The target, a DUF5412 family protein from Bacillus (possibly one domain of it): MFSLQGVPKGELIQTVKSPDGKYLIKTYFHNAGSLSADAVRGELVNLNTDSAENIYWNYPDADPYIEWVNKDSVRIGDQTLDISKKETYDWRDDDNHIKEMPKQFIK

The starting antibody Fv, numbered sequentially along each chain: VH: QVQLVQSGAEVKKPGSSVKVSCKASGYTYKRPATHWVRQAPGQGLEWIGYIRPYNGATEYNQNFKDKATITADESTNTAYMELSSLRSEDTAFYFCARLGLFDAYWGQGTTVTVSS VL: DIQLTQSPSSLSASVGDRVTMSCKSSQSLFDPIFGLIVLAWYQQKPGKAPKLLIYWASKLASGVPSRFSGSGSGTDFTLTISSLQPEDIATYYCHQGLGGQTFGGGTKLEIK

The two are predicted to dock like this:
């Protein structure tokens, strides 16, 4: 089992605010060197407490599309996460991981 | 479903150049990361270099940086490797490959024969 | 550059035997970014492209028979075939993807 602690910061690529203004989703691009593809870290920022936590780690990925479904649920790429339940996604733990790029902002 | 299809065999004279193509299909994205690998007859695998799909950057094995030039055309999902100043020791099979963390896809190989 | 040294260079064994081959890296292949060991094993038959057997040092690739296994960490890695089959005649390469791409010199496996 993998932990989202210690995933490197990467380069900030997107910031998306929740519908109620309480949260930001920040995504960071990680250049994976000589590997054929790269990875993305997603961070949930609570604007009331200034706390931040990693909620998304995916490979292969580049600039996953972000769409809030409602105030409690956000789609990042192909993953829908309920932040009220503290759901996270780590591709390394996903036995059903689709080894293709999820939906991206940039084509 | 992912396929890498390479251009056909080449017979070349010393001092000339050759350009091998590698077309990817079966992707939902048309941004193949392409590595090139050489295998001389009866020998092991030797990495030449790669091109990154995100920013088009290239990186080469130092032994090949004055020999090989890797390019790509994202609109056609095709990568290219050009070998210059060919010599008989460049006679080999040349593979393109996608070498990721948990998967690998290889082209069928292209024979390049350099003879006078 | 990261160097991979495979041993033995060739190996002969009988059907049903347990076969083991070694790969040594000049440096650790642990990638702290992914928390993974970026070491793979490939099988190559004459005239064919290499086929991925093992990734992350120990994970079995899709469609690969369970008689294949990988182990090791740091710099020392092992590929094992628990019960050799006739179709396992091939050359086996270890491969690192941490810094550049490096293949070992190969272990040629023959059946007695």
């Amino acid at each position: 089992m993998f932990s989202l602690q210690g995933v490197p910061k990467g380069e900030l690529i997107q910031t998306v605010k929740s519908p109620d203004g309480k949260y930001l989703i920040k995504t960071y691009f990680h250049n994976a060197g000589s590997l054929s593809a790269d990875a993305v870290r997603g961070e949930l920022v609570n604007l009331n407490t200034d706390s931040a936590e990693n909620i998304y780690w995916n490979y292969p990925d580049a600039d996953p599309y972000i769409e809030w479904v409602n105030k409690d649920s956000v789609r990042i790429g192909d993953q829908t996460l309920d932040i009220s339940k503290k759901e996270t996604y780590d591709w390394r733990d996903d036995d059903n991981h689709i080894k293709e790029m999820p939906k991206q902002f940039i084509k | 479903q992912v396929q890498l299809v390479q251009s056909g065999a080449e017979v070349k004279k010393p001092g000339s150049s050759v350009k091998v193509s590698c077309k990817a299909s079966g992707y939902t994205y048309k941004r193949p990361a392409t590595h090139w690998v050489r295998q001389a007859p009866g020998q092991g695998l030797e990495w030449i270099g790669y091109i990154r799909p995100y920013n088009g950057a290239t990186e080469y094995n130092q032994n090949f940086k004055d020999k090989a030039t890797i390019t790509a055309d994202e609109s056609t999902n095709t990568a290219y490797m050009e070998l210059s100043s060919l010599r008989s020791e460049d006679t080999a099979f040349y593979f393109c490959a996608r070498l990721g963390l948990f998967d690998a896809y290889w082209g069928q190989g292209t024979t390049v024969t350099v003879s006078s | 550059d990261i160097q991979l040294t495979q041993s033995p260079s060739s190996l002969s064994a009988s059907v049903g035997d347990r076969v083991t081959m070694s790969c040594k890296s000049s440096q650790s292949l642990f990638d702290p970014i992914f928390g993974l060991i970026v070491l793979a094993w490939y099988q190559q038959k004459p005239g064919k492209a290499p086929k991925l057997l093992i990734y992350w040092a120990s994970k079995l690739a899709s469609g690969v028979p369970s008689r294949f296994s990988g182990s090791g960490s740091g710099t020392d890695f092992t590929l094992t075939i628990s019960s050799l089959q006739p179709e396992d005649i091939a050359t086996y390469y270890c491969h690192q993807g941490l810094g550049g791409q490096t293949f070992g010199g190969g272990t040629k496996l023959e059946i007695k």

The site centred on a target loop running from Asn31 to Asp38, whose Gly33, Ser34 and Ser36 offered hydrogen bonds. Nearby lay a largely nonpolar surface formed by Leu35, Trp57, Tyr59 and Trp91, and a stretch from His97 to Met101. All structures and binding outcomes here were computed, and none came from an assay. Each step was compared with the baseline, the best design up to that point.

In the first step, heavy-chain Y29M+R52N with light-chain I33Q+G97Q probably made no difference to binding. Heavy-chain Asn52 kept arginine's hydrogen bond to target Asn31 but lost the bond to Gly33 and the salt bridge with Asp38. Light-chain Gln33 gave up target His30 and Trp57, and Gln97 lost a backbone bond to target Ser34. These contacts did not explain the tie, and the baseline stayed.

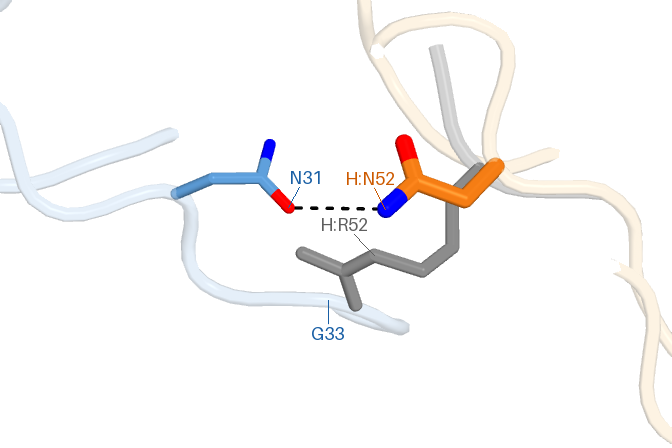
Heavy-chain R52N near target Asn31 and Gly33, with the old binder overlaid on the new pose (old side chain gray, new orange, target residues blue). These views use one predicted model apiece and draw its polar contacts as dashes; the description keeps to bonds found in a majority of the models.

Following heavy-chain F102E, the complex showed impaired predicted binding. This CDR-H3 phenylalanine had rested against target Tyr59, Trp91, His97 and Lys99, whereas the variant could not be placed reliably. A carboxylate presumably suited that aromatic surroundings poorly, even with a lysine nearby.

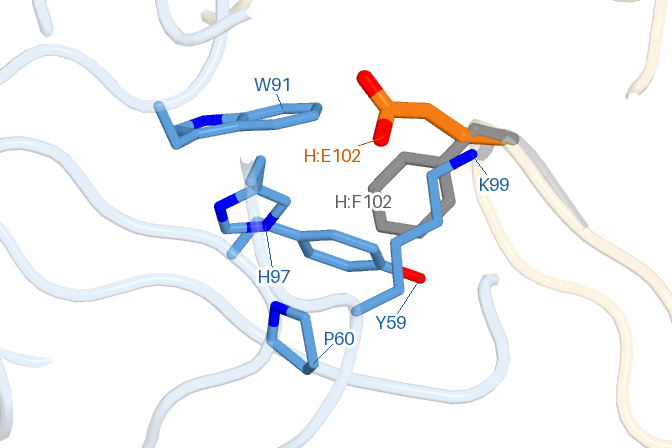
Heavy-chain F102E overlaid on the earlier pose, among target Tyr59, Trp91, His97 and Lys99.

After heavy-chain Y29N+Y50T+Y54K with light-chain L36F, the binder showed a large loss in predicted affinity. The heavy-chain tyrosines had met target Met101, Gly33 and Ser34, and Phe29, respectively. Removing their rings may have cost packing, but the new pose was uncertain and no single substitution could be blamed.

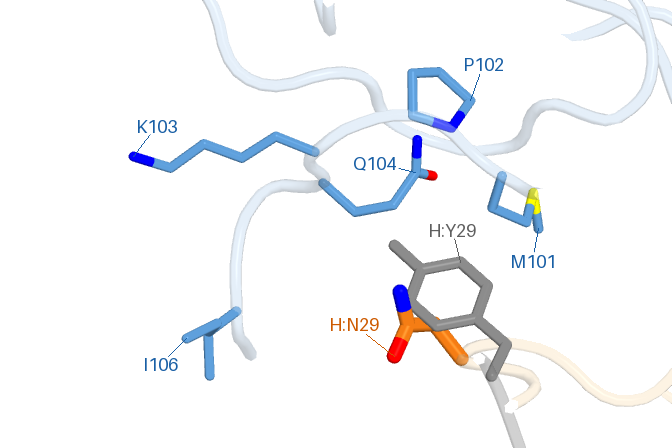
Heavy-chain Y29N beside the target stretch from Met101 to Ile106.

Heavy-chain Y50F+R52Y+F102W with light-chain G99K likely made the binder looser. Heavy-chain Phe50 lacked the hydroxyl that had bonded to target Gly33, Tyr52 lacked the charge that had paired with target Asp38, and Trp102 was bulkier than its predecessor. No dependable model emerged to tell these effects apart.

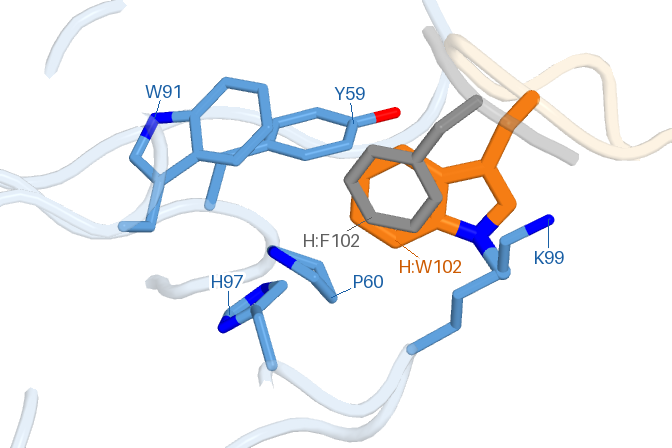
Heavy-chain F102W with target Tyr59, Trp91, His97 and Lys99.

Affinity was predicted to be much lower with heavy-chain T28I+Y54L+L101I and light-chain Y55N. Heavy-chain Leu101 had nestled against target Leu35, Tyr59 and Trp91, its backbone bonding to Tyr59. Isoleucine branches closer to the backbone and may have fitted less well, although the pose was unresolved and the other substitutions could have mattered too.

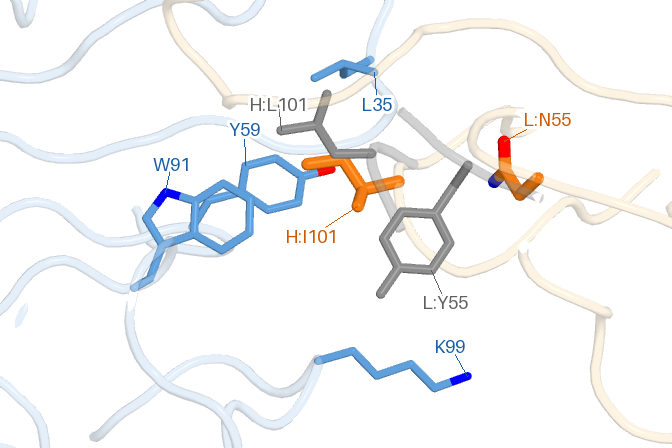
Heavy-chain L101I and light-chain Y55N near target Leu35, Tyr59, Trp91 and Lys99.

Light-chain I33L left predicted binding flat. This CDR-L1 residue kept target Trp57 and traded Pro8 and His30 for Val7, while light-chain Phe34 gained contact with target Trp91. One nonpolar arrangement apparently served as well as the other, so the starting design remained the baseline.

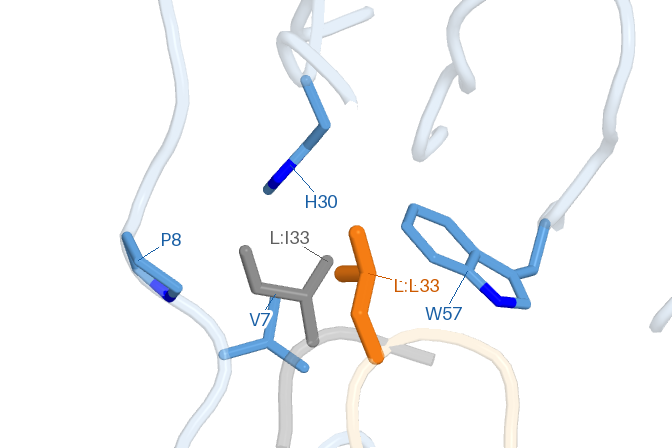
Light-chain I33L beside target Val7, Pro8, His30 and Trp57.

Heavy-chain R98G+L99I probably impaired binding. In CDR-H3, Arg98 had only grazed target Ser36, but Leu99 had hydrogen-bonded to it through its backbone. A flexible glycine beside a β-branched residue may have altered the loop's shape, though the variant's placement was too uncertain to confirm this.

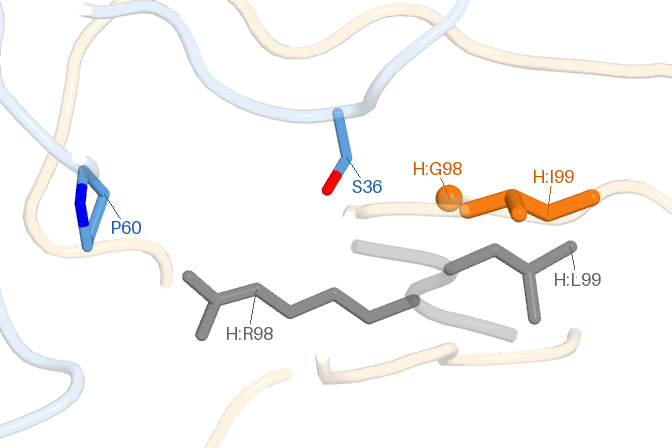
Heavy-chain R98G+L99I near target Ser36 and Pro60.

Following heavy-chain Y29K+A33G+Y50F+F102Y, modelled binding was weaker. Heavy-chain Gly33 lacked the methyl group that had touched target Ser36, and Tyr102 added a hydroxyl to the ring that had faced target Tyr59 and Trp91. Either could have hurt, as could the other changes, and no trustworthy pose was found.

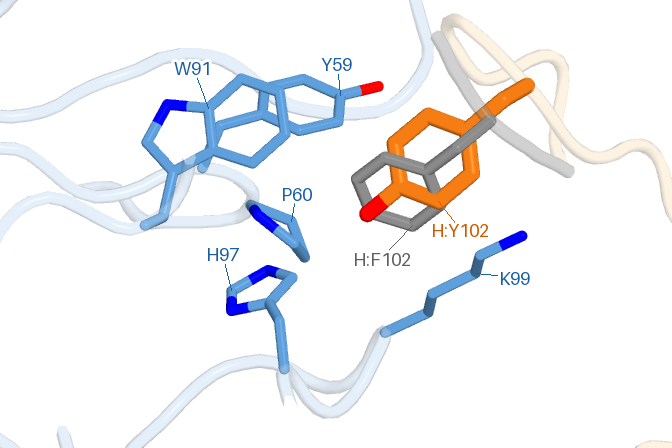
Heavy-chain F102Y with target Tyr59, Trp91, His97 and Lys99.

After heavy-chain Y29W+Y50F+R52Y+L101M, expected affinity fell sharply. The set removed polar groups that had held target Gly33 and Asp38, and replaced the branched heavy-chain Leu101 with a flexible methionine. The binding arrangement was unclear. Every variant altering heavy-chain Tyr50 or Leu101 had fared poorly, but always alongside other substitutions.

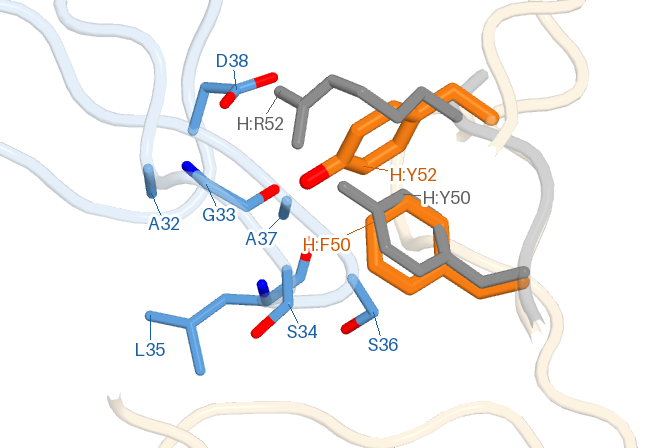
Heavy-chain Y50F+R52Y overlaid on the earlier pose, along the target loop from Ala32 to Asp38.

Heavy-chain P32T+G100T with light-chain I33L+G97L likely made the binder tighter. Both threonines lay lightly against target Ser36, and light-chain Leu97 kept the backbone bond to target Ser34 while adding a side chain against Leu35. The contacts of CDR-H1 shifted: heavy-chain Thr28 replaced Tyr29 against target Met101, Lys30 bonded to the backbone of target Lys107, and Arg31 met target Ala62. Hydrogen bonds from heavy-chain His35, Arg52 and position 100 were lost. Light-chain I33L had been neutral alone, so the gain probably involved the others. All four were carried into the new baseline.

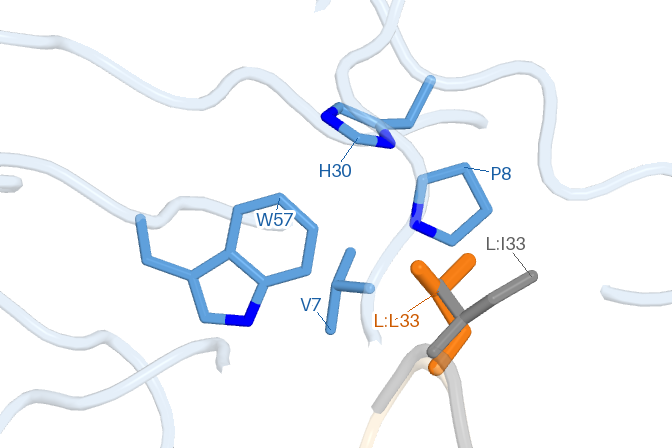
Light-chain I33L with target Val7, Pro8, His30 and Trp57.

With light-chain Q101H, predicted affinity was higher. In that baseline, this CDR-L3 glutamine had bonded to target Ser36 and the backbone of Ser34, and histidine kept only the latter. The contacts did not account for the gain, though a more rigid side chain may have made that bond at less cost. The substitution joined the baseline.

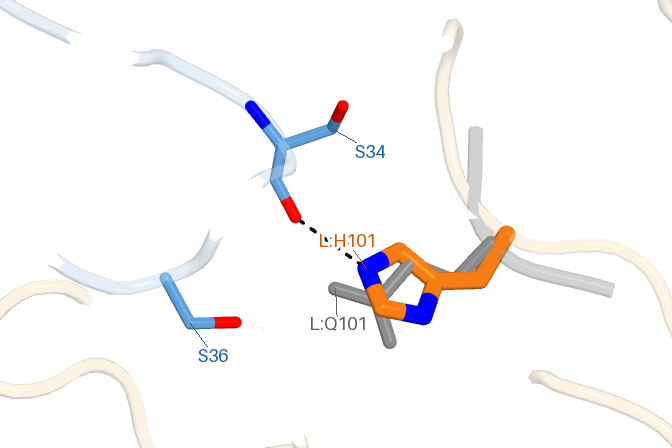
Light-chain Q101H beside target Ser34 and Ser36.

Light-chain K59R left computed binding about level. The CDR-L2 lysine had no lasting target contact, whereas arginine formed a salt bridge with target Asp95. Ion pairs at an interface's edge compete with water, which may explain the lack of benefit. It was not kept.

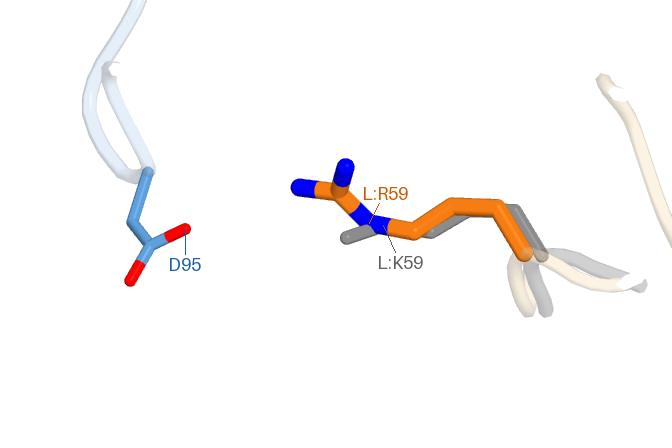
Light-chain K59R and target Asp95.

Heavy-chain G26R probably impaired binding severely. Glycine had brushed target Glu100, but arginine found no stable partner. Heavy-chain Thr28 lost target Met101 and Arg52 lost its packing against target Ser36, although light-chain His101 gained packing against target Ser34. Glycine permits backbone angles that other residues resist, so CDR-H1 may have needed it for its shape.

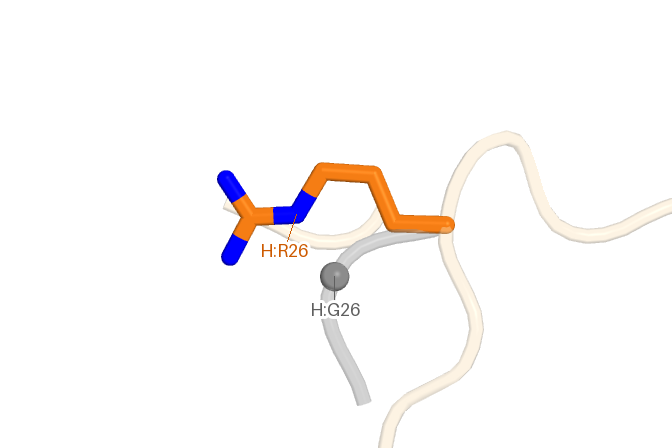
Heavy-chain G26R, with no target residue near enough to draw.

Following heavy-chain T28D+R31N with light-chain F34Y+L97F, the complex showed greatly impaired predicted binding. Light-chain Tyr34 lost phenylalanine's contacts with target Ala39 and Trp91 and its backbone bond to Arg92, suggesting that a hydroxyl suited this nonpolar patch poorly. Light-chain Phe97 also lost its bond to target Ser34, and heavy-chain Asn31 no longer reached target Met101. New hydrogen bonds to the target loop apparently did not compensate.

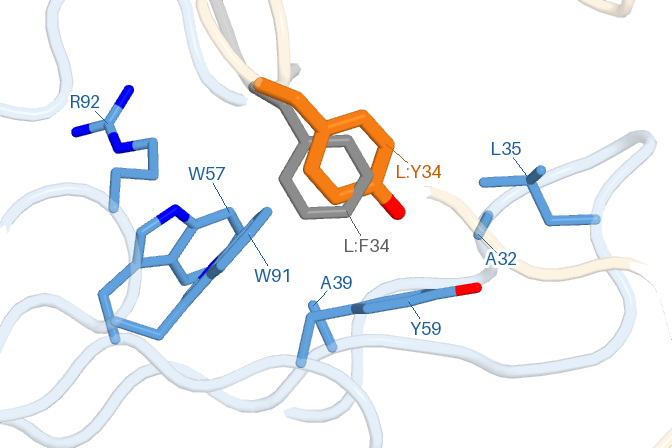
Light-chain F34Y among target Ala32, Leu35, Ala39, Trp57, Tyr59, Trp91 and Arg92.

After heavy-chain Y105R, the binder showed a loss in predicted affinity. Neither side chain made consistent contact with the target, so the interface offered no explanation. The tyrosine may have supported the base of CDR-H3.

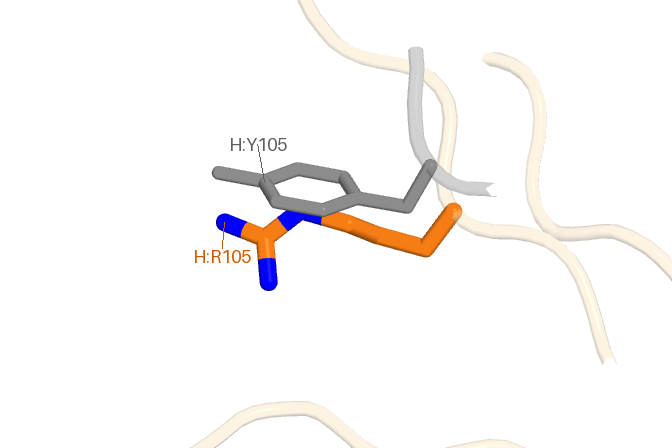
Heavy-chain Y105R, with no target residue within drawing range.

Light-chain D31N+G99S likely made the binder tighter. Like their predecessors, light-chain Asn31 only skimmed target Leu35 and Ser99 only skimmed target Ser34, but light-chain Val38 now packed against Leu35. Removing a charge beside that leucine may have helped, although neither substitution was tried alone. Both were kept.

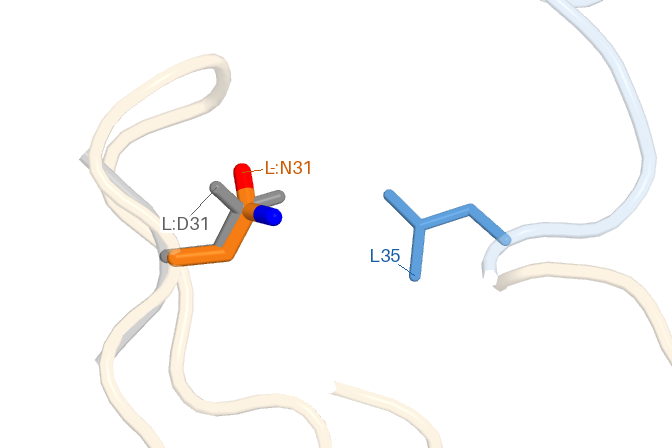
Light-chain D31N beside target Leu35.

This was the best design overall, predicted to bind far better than the start and with a confidently modelled interface. It carried heavy-chain P32T+G100T and light-chain D31N+I33L+G97L+G99S+Q101H: VH: QVQLVQSGAEVKKPGSSVKVSCKASGYTYKRTATHWVRQAPGQGLEWIGYIRPYNGATEYNQNFKDKATITADESTNTAYMELSSLRSEDTAFYFCARLTLFDAYWGQGTTVTVSS VL: DIQLTQSPSSLSASVGDRVTMSCKSSQSLFNPLFGLIVLAWYQQKPGKAPKLLIYWASKLASGVPSRFSGSGSGTDFTLTISSLQPEDIATYYCHQLLSGHTFGGGTKLEIK

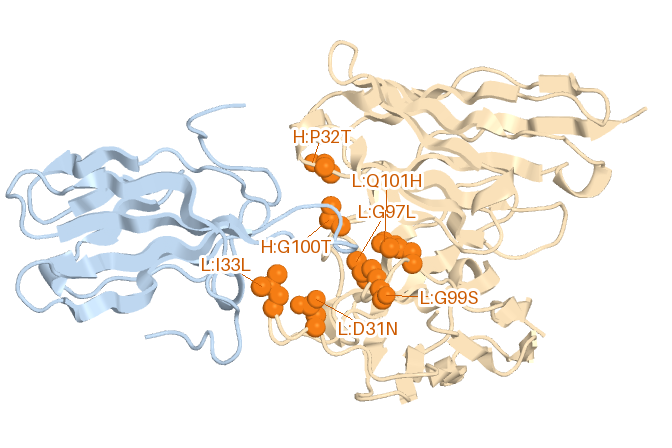
The final complex, with the target pale blue, the binder pale orange and the side chains changed from the start as orange spheres.

Taken together, the predictions favored nonpolar side chains against target Leu35, Trp57, Tyr59 and Trp91: phenylalanine at heavy-chain 102 and light-chain 34, leucine at heavy-chain 101 and light-chain 97, and leucine or isoleucine at light-chain 33. Target Ser34 and Ser36 took hydrogen bonds from the backbones of both CDR3 loops and from heavy-chain His35 and light-chain His101. Heavy-chain Tyr50 lay against target Ser34 and Arg52 paired with target Asp38, though that salt bridge seemed dispensable in one combination.

The single substitutions argued against glutamate at heavy-chain 102 and arginine at heavy-chain 26 or 105, and gave no reward for a peripheral salt bridge. Less certainly, the combinations disfavored replacing heavy-chain Tyr50 or Leu101, altering heavy-chain Arg98 and Leu99, or adding bulk or a hydroxyl to the interface phenylalanines. The predictions favored keeping that core intact and making modest changes around the target's serine loop.